Shaping a minibinder against a MarR family regulator

The target is a MarR family DNA-binding transcriptional regulator from Peptococcus, or possibly one domain of it: MTEQDQLALRLFYAVREVNGLMQNRLSETLEAWDLTPQQFSVLTAAQAQEVIRNSDICDLLSLSKGTVSGILNRMVSRDLLAKNQAGGDRRAAGYRLTPAGEELIKTLQAEALSFTTPLSADRTRAELLAALRSLERLAQALS

The starting design is a minibinder of 88 residues: GEEEEERVIISIVLSLLSESFRTFRRNGFDAKKNKKKFARFLFTLLLIAYILIKEIVEEKGKSPEFFERVWRRFLRAFFRRVRRFLRR

In silico complex, binder last:
């Protein structure tokens, strides 16, 4: 095995390790707020439209109505969502963000902005661009 | 005006994320069989989109209100893309 082949193998493992570390940081952020990725998706759906229904979440996450009902009820019991019975049409009932739910999703999104700090620390703009170009070329080669 | 700028930003970010949906399917993942993995995938994409849109809007010197409009419009477009992806 050539020295270049050895470096390519080390590069492969390094990329996999960095990806794993980034996924761990994302998971730790959700765990710190006692959220699952499914609950995060529900919160963002409720940001996108004022009222969400069980069927909207079923479509979004490809989950059964019973499973989604459990998720939504748990989020209601945590005061992240509230049942929406506004208006005279009970068939338009659904769920909306509470102030606590809105604060939580905004906090998580703001924390996401800090995920890049370790990547940019102690690096010049030129070093970051070079790294980005190298990764883009690798992605192209593996496509 | 501002509505056109909003559309351009949203289009750029959706375009950047579009290959991720193809890669997810090409790797043999079925959203119905890999529900936790699919939820994680959506989570990752939404955080990346948030960061990108925030940076683009700030580079353009736009207001927080402009960002909120772009983000809400992006989310609606993104969820339309997810629904299309799942119908396949």
């Amino acid at each position: 095995m050539t020295e270049q082949d050895q470096l390519a193998l080390r590069l492969f493992y390094a990329v996999r390790e960095v990806n794993g570390l980034m996924q761990n940081r994302l998971s730790e952020t959700l765990e710190a707020w006692d959220l699952t990725p499914q609950q995060f998706s529900v919160l963002t759906a409720a940001q996108a439209q004022e009222v969400i229904r069980n069927s909207d979440i079923c479509d979004l996450l490809s989950l059964s109505k019973g499973t989604v009902s459990g998720i939504l009820n748990r989020m209601v019991s945590r005061d992240l969502l509230a049942k929406n019975q506004a208006g005279g049409d009970r068939r338009a009932a659904g769920y909306r963000l509470t102030p606590a739910g809105e604060e939580l999703i905004k906090t998580l999104q703001a924390e996401a902005l800090s995920f890049t700090t370790p990547l940019s620390a102690d690096r010049t703009r030129a070093e970051l661009l070079a790294a980005l170009r190298s990764l883009e070329r690798l992605a192209q080669a593996l496509s | 005006g501002e509505e056109e700028e909003e559309r351009v930003i949203i289009s750029i970010v959706l375009s950047l994320l579009s290959e991720s949906f193809r890669t997810f399917r090409r790797n043999g993942f079925d959203a119905k069989k890999n529900k936790k993995k699919f939820a994680r995938f959506l989570f990752t994409l939404l955080l990346i989109a948030y960061i990108l849109i925030k940076e683009i809007v700030e580079e353009k010197g736009k207001s927080p209100e402009f960002f909120e409009r772009v983000w809400r419009r992006f989310l609606r477009a993104f969820f339309r893309r997810v629904r299309r992806f799942l119908r396949r």

The site is mostly helical, and the binder meets it with its second and third helices. On helix 2, binder F43, L46 and L47 gather around target F40, while binder Y50, I51 and K54 lie against target L113. On helix 3, binder L75 and F79 cover a stretch that includes target T44 and A48, and binder W71, R72 and R76 form hydrogen bonds with target Q47 and A48. At one edge, binder K35 and L86 reach a target loop containing S62 and L63.

All structures and binding effects here come from calculation, not measurement, and may be mistaken. Each candidate carries an edit to the binder and is compared with the incumbent, the best design up to that point. The first incumbent is the starting design.

1. L75N causes a large decrease in predicted affinity. In the incumbent, this helix 3 leucine rests against target T44, Q47 and A48. With asparagine, the calculation cannot place the binder reliably, so there are no new contacts to inspect. Asparagine is similar in size to leucine, but its amide needs hydrogen-bond partners once it leaves water. A reasonable inference is that this patch suits a nonpolar side chain and offers the amide too little in return. L75 stays.

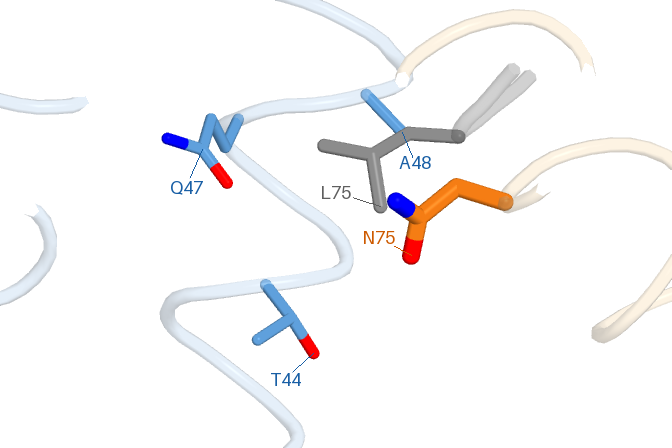
The L75N edit beside target T44, Q47 and A48, with the old side chain in gray, the new one in orange and target residues in blue. Each close-up shows one of several predicted models, with close polar atoms joined by dashes; only those that persist from model to model count as bonds in the text.

2. R76E is expected to give a much weaker binder. One position along helix 3, the arginine lies against target A48 and hydrogen-bonds to its backbone. Arginine's long chain can pack on a surface while its tip donates to a carbonyl oxygen. Glutamate is shorter, oppositely charged and normally unable to donate such a bond. That loss may be responsible, although the modelled complex is too uncertain to show what the glutamate does. The incumbent keeps R76.

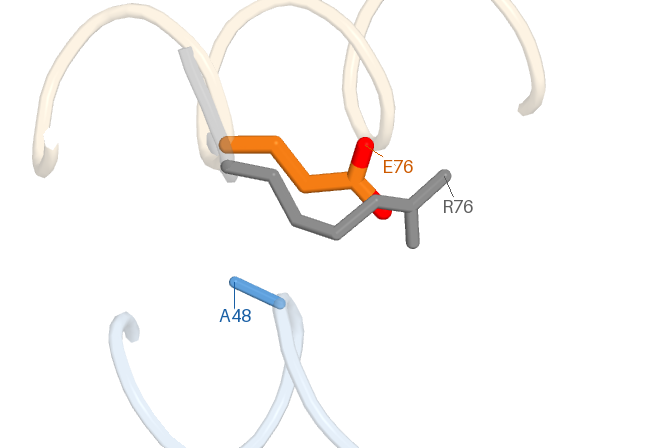
The R76E edit next to target A48.

3. With R76Y, computed binding goes down sharply. Again no dependable binding arrangement emerges to compare with the arginine's contacts at target A48. Tyrosine carries no charge, so the negative charge of glutamate cannot be the explanation for both results. Its hydroxyl can donate a hydrogen bond, but sits on a rigid ring. Together, the two edits suggest that the position depends on arginine's combination of flexible reach and a positively charged donor group. The edit is dropped.

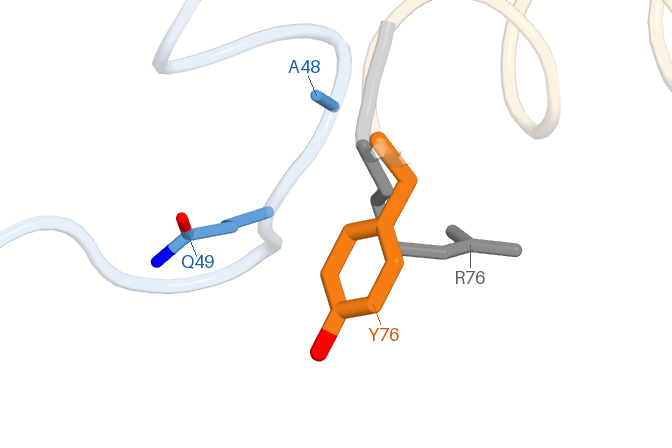
The R76Y edit with target A48 and Q49.

4. K35P is favored by the calculation. This residue, near the start of helix 2, touches target L63 both as lysine and as proline. Elsewhere, binder T44 gains a hydrogen bond to target Q23. Proline often disrupts the middle of a helix but fits well in the first turn, and its compact nonpolar ring is a natural neighbor for leucine. It may steady the helix start while preserving the contact, though that effect cannot be separated from the new hydrogen bond. This candidate becomes the incumbent.

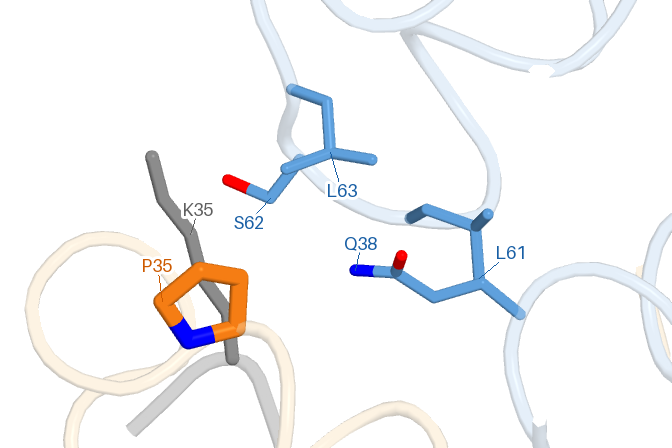
The K35P edit among target Q38, L61, S62 and L63.

5. A31K is expected to reduce affinity substantially. The alanine sits in a binder loop and only grazes target S62. Lysine makes fuller contact with that serine, but binder L86 loses its own contact with it. The longer, charged side chain may crowd this edge of the interface and disturb the end of helix 3. A closer contact at the edited position can thus come at a cost to another part of the binder. A31 is retained.

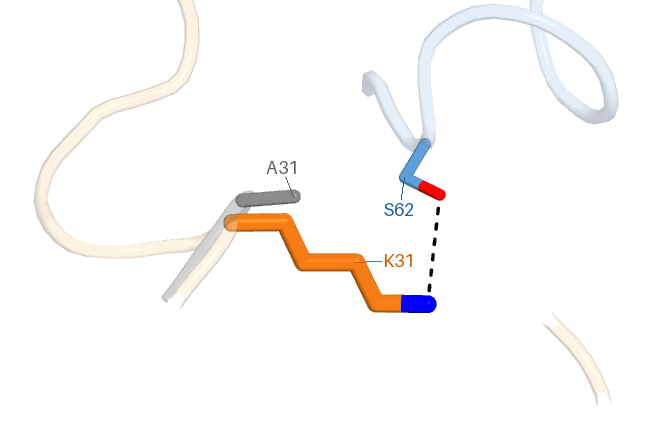
The A31K edit near target S62.

6. Predicted affinity increases with L86K. Near the end of helix 3, the leucine simply leans on target S62. Lysine instead hydrogen-bonds to S62 and to the backbone of target D59 and L60. Carbonyl oxygens at the end of a helix often lack partners within that helix, and lysine's positively charged amino group is well suited to them, which probably explains the gain. The bond from binder T44 to target Q23 disappears, so the improvement does not rely on it. The incumbent now carries K35P/L86K.

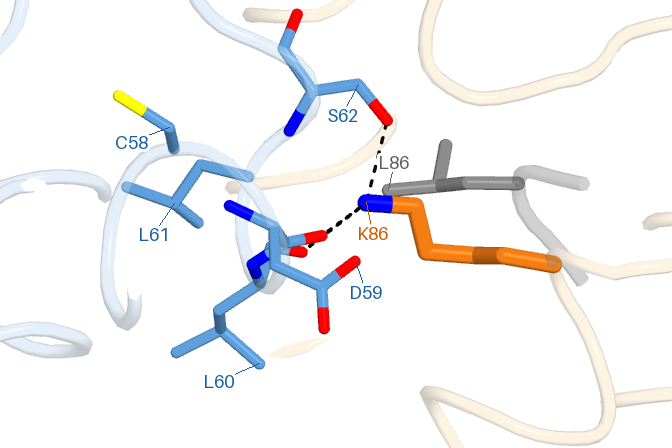
The L86K edit alongside target C58, D59, L60, L61 and S62.

7. The calculation disfavors E6M. This position is on helix 1, and neither glutamate nor methionine keeps up a contact with the target. The hydrogen bond between binder T44 and target Q23 returns, which shows that its presence is no guarantee of a better prediction. The contacts do not explain the decline. An indirect effect of removing a charge from the binder is possible, but that is conjecture. E6 stays.

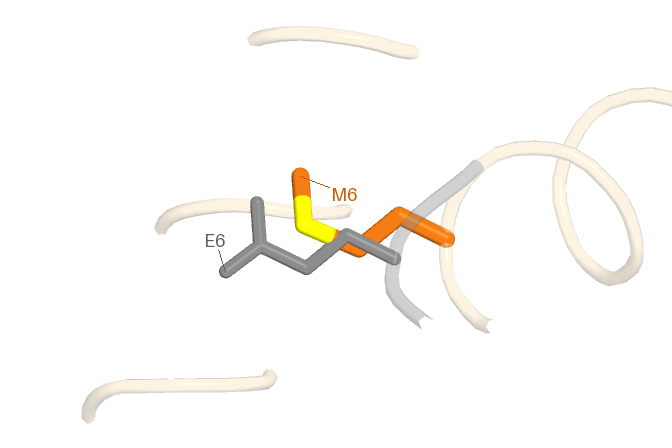
The E6M edit, with no target residue near enough to be drawn.

8. K86F makes for a weaker predicted binder. The lysine's hydrogen bonds to target D59, L60 and S62 all vanish, and phenylalanine finds no lasting contact to replace them. Its ring has no conventional donor to offer these oxygens. Both nonpolar residues seen here, leucine and phenylalanine, fare worse than lysine, supporting the view that this corner rewards hydrogen bonding more than hydrophobic bulk. The incumbent keeps K86.

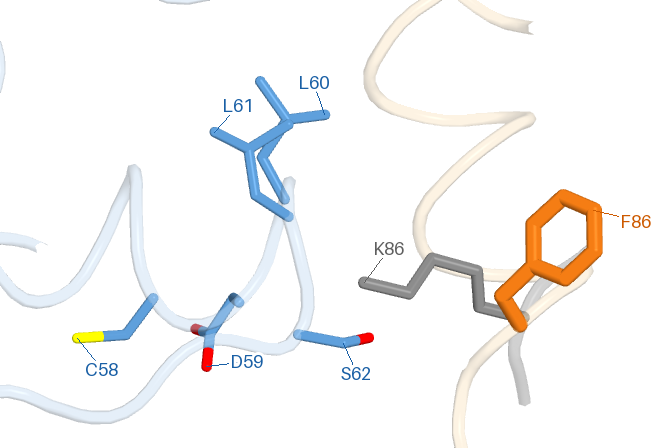
The K86F edit with target C58, D59, L60, L61 and S62.

9. F79L brings a steep fall in computed binding. On helix 3, the phenylalanine spans target T44, A45, A48 and L60. Leucine still reaches A45 and L60 but loses T44 and A48, and binder R76 also loses its hydrogen bond to the A48 backbone. Small target side chains such as alanine leave room for a broad ring to lie close to the helix. Leucine is hydrophobic too, but appears too small to cover this surface and keep the neighboring arginine in position. F79 remains.

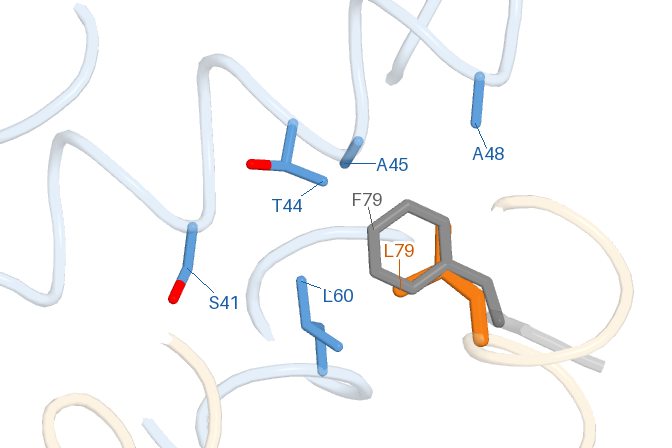
The F79L edit against target S41, T44, A45, A48 and L60.

10. F43W is strongly disfavored by the calculation. The helix 2 phenylalanine nestles against target L26, L30 and F40. Tryptophan keeps these partners and adds target S27, so no missing contact accounts for the result. One possibility is that the larger double ring fits awkwardly, or brings its polar NH into a nonpolar pocket. Touching more of the target does not necessarily mean fitting it better. The incumbent is unchanged.

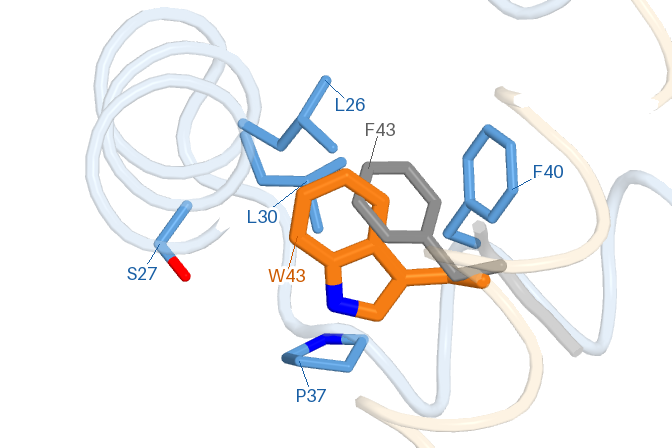
The F43W edit surrounded by target L26, S27, L30, P37 and F40.

11. K54Y is expected to enhance affinity. Farther along helix 2, both the old lysine and the new tyrosine lie on target L113. With the partner unchanged, the likely difference is the quality of the contact. Lysine offers a thin, flexible chain with a charged tip, whereas tyrosine presents a broad face to the leucine and has a hydroxyl that can remain in water. The edit is carried forward, giving an incumbent with K35P/K54Y/L86K.

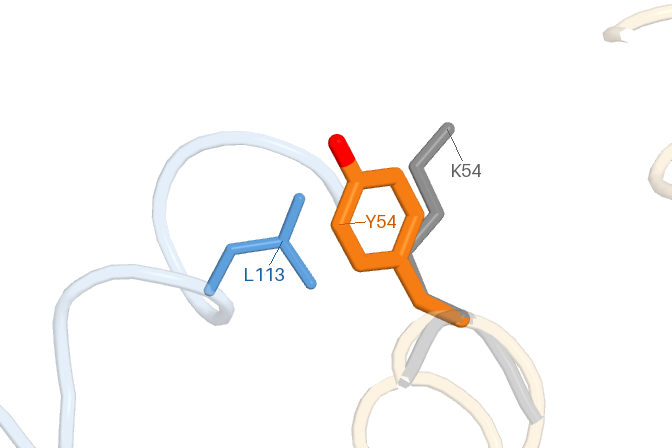
The K54Y edit beside target L113.

12. With F43L, predicted affinity decreases. Leucine retains the phenylalanine's contacts with target L26, L30 and F40 and adds target P37, while binder L42 comes into contact with target L60. These additions may reflect a small shift around a less completely filled pocket, and leucine also gives up aromatic packing with target F40. Since both a larger and a smaller residue do worse, phenylalanine seems the closest match in size and shape among those tried. F43 is kept.

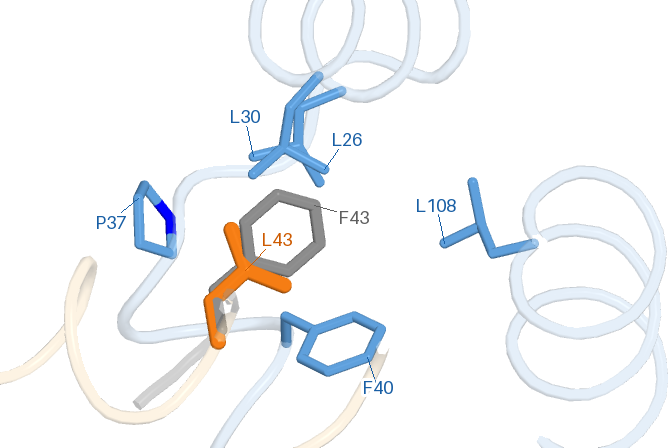
The F43L edit amid target L26, L30, P37, F40 and L108.

13. A31P leaves computed binding about the same. Like alanine, proline only brushes target S62 from the binder loop. Set beside the lysine result, this suggests that the position accepts compact residues that stay out of the way, while a long, charged one interferes. Any stiffening of the loop by proline brings no evident benefit. The incumbent continues with A31.

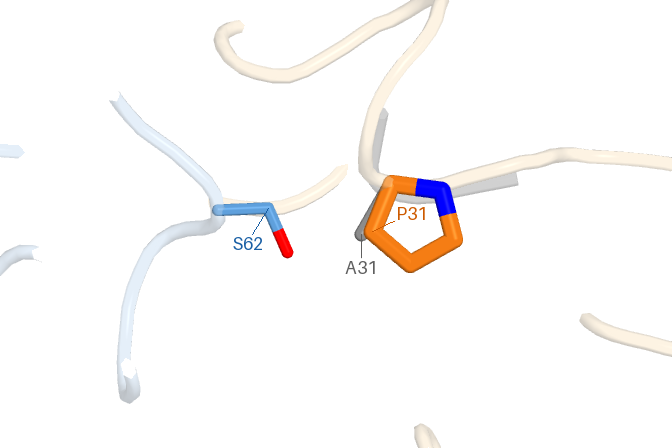
The A31P edit close to target S62.

14. F79L, now made on the incumbent that includes Y54, is again expected to be a far weaker binder. As before, leucine holds on to target A45 and L60, loses the phenylalanine's contacts with target T44 and A48, and leaves binder R76 without its backbone hydrogen bond. The tyrosine on helix 2 does not compensate. The repeated pattern strengthens the inference that the ring both covers its own patch and supports the adjacent polar contact. F79 stays in place.

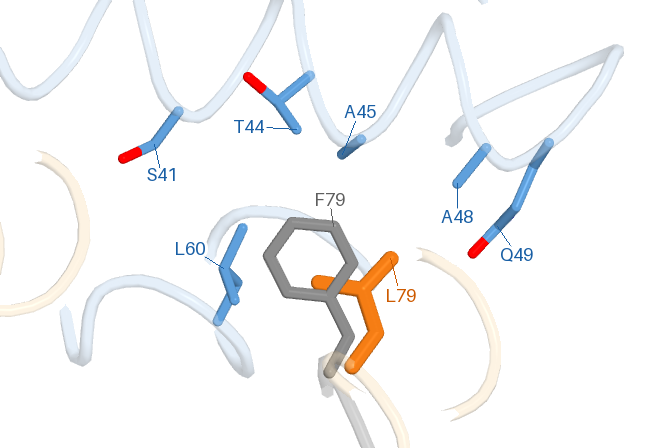
The F79L edit with target S41, T44, A45, A48, Q49 and L60.

15. R40Q makes little difference to predicted affinity. This helix 2 arginine hydrogen-bonds to target S27 in the starting design, but in the incumbent it just rests against target P37. Glutamine does the same. Both side chains have a nonpolar stem that can meet a proline ring, so the positive charge seems dispensable here. Compare binder R76, where neither replacement is tolerated: the value of an arginine depends on the job it is doing. The incumbent retains R40.

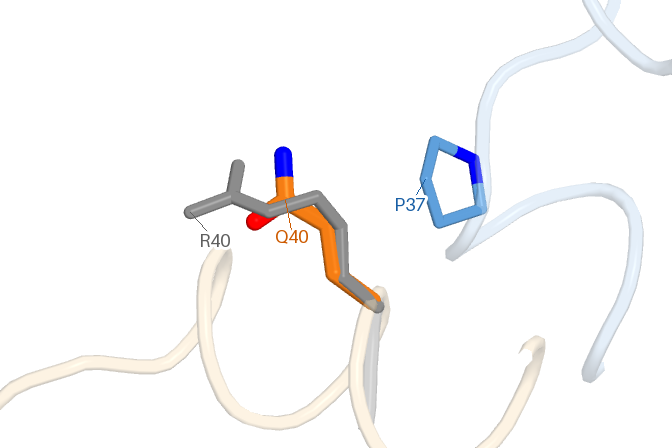
The R40Q edit next to target P37.

16. L47A is expected to reduce affinity. The helix 2 leucine fits against target F40 and A112, whereas alanine reaches neither and makes only glancing contact with target L26. Binder I51 picks up target F115, and binder L75 loses target T44. Trimming the side chain to a methyl group probably leaves a gap in the hydrophobic interface, and the changes on both helices suggest that the binder resettles without making up the loss. L47 is kept.

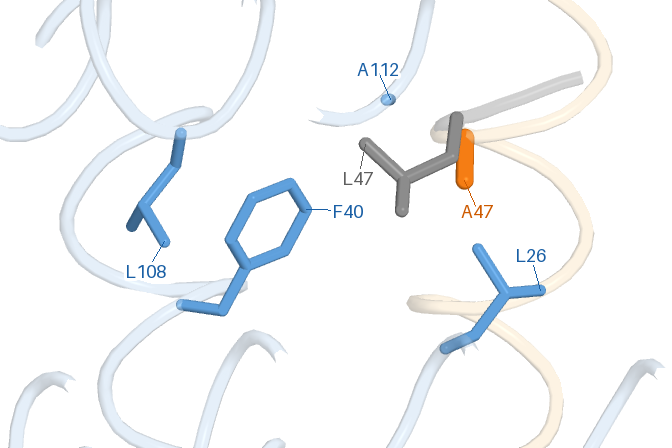
The L47A edit among target L26, F40, L108 and A112.

The best design overall is K35P/K54Y/L86K. It is predicted to bind much more strongly than the starting design, and its interface is modelled with confidence.

Its sequence is: GEEEEERVIISIVLSLLSESFRTFRRNGFDAKKNPKKFARFLFTLLLIAYILIYEIVEEKGKSPEFFERVWRRFLRAFFRRVRRFKRR

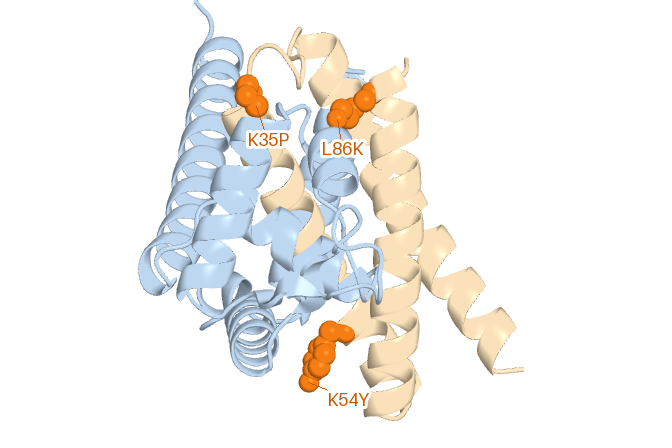
The whole final complex, with the target in pale blue, the binder in pale orange and the side chains that differ from the start as orange spheres.

For this target, the predictions favor a closely fitted hydrophobic center. Binder position 43 does best with phenylalanine against target L26, L30 and F40, and position 47 with a side chain as substantial as leucine against target F40 and A112. On helix 3, the calculation prefers nonpolar leucine at 75 and a broad aromatic ring at 79 over the patch around target T44 and A48. Binder A39, L46, Y50, I51, W71, R72 and V82 also contribute contacts, but their alternatives are untested.

Around that center, the predictions favor long, positively charged donors where target backbone oxygens are within reach: arginine at binder 76 for target A48, and lysine at 86 for target D59 and L60, along with S62. Beside the target's L63 and L113, they favor proline at binder 35 and tyrosine at 54, respectively. Binder position 40 accepts arginine or glutamine, and position 31 accepts alanine or proline.

The changes to avoid, on these predictions, are shrinking binder residues 43, 47 or 79, enlarging 43 to tryptophan, making 75 polar, replacing the charged donors at 76 and 86, and crowding position 31 with lysine. Methionine at binder 6 is also disfavored, for reasons the contacts leave open.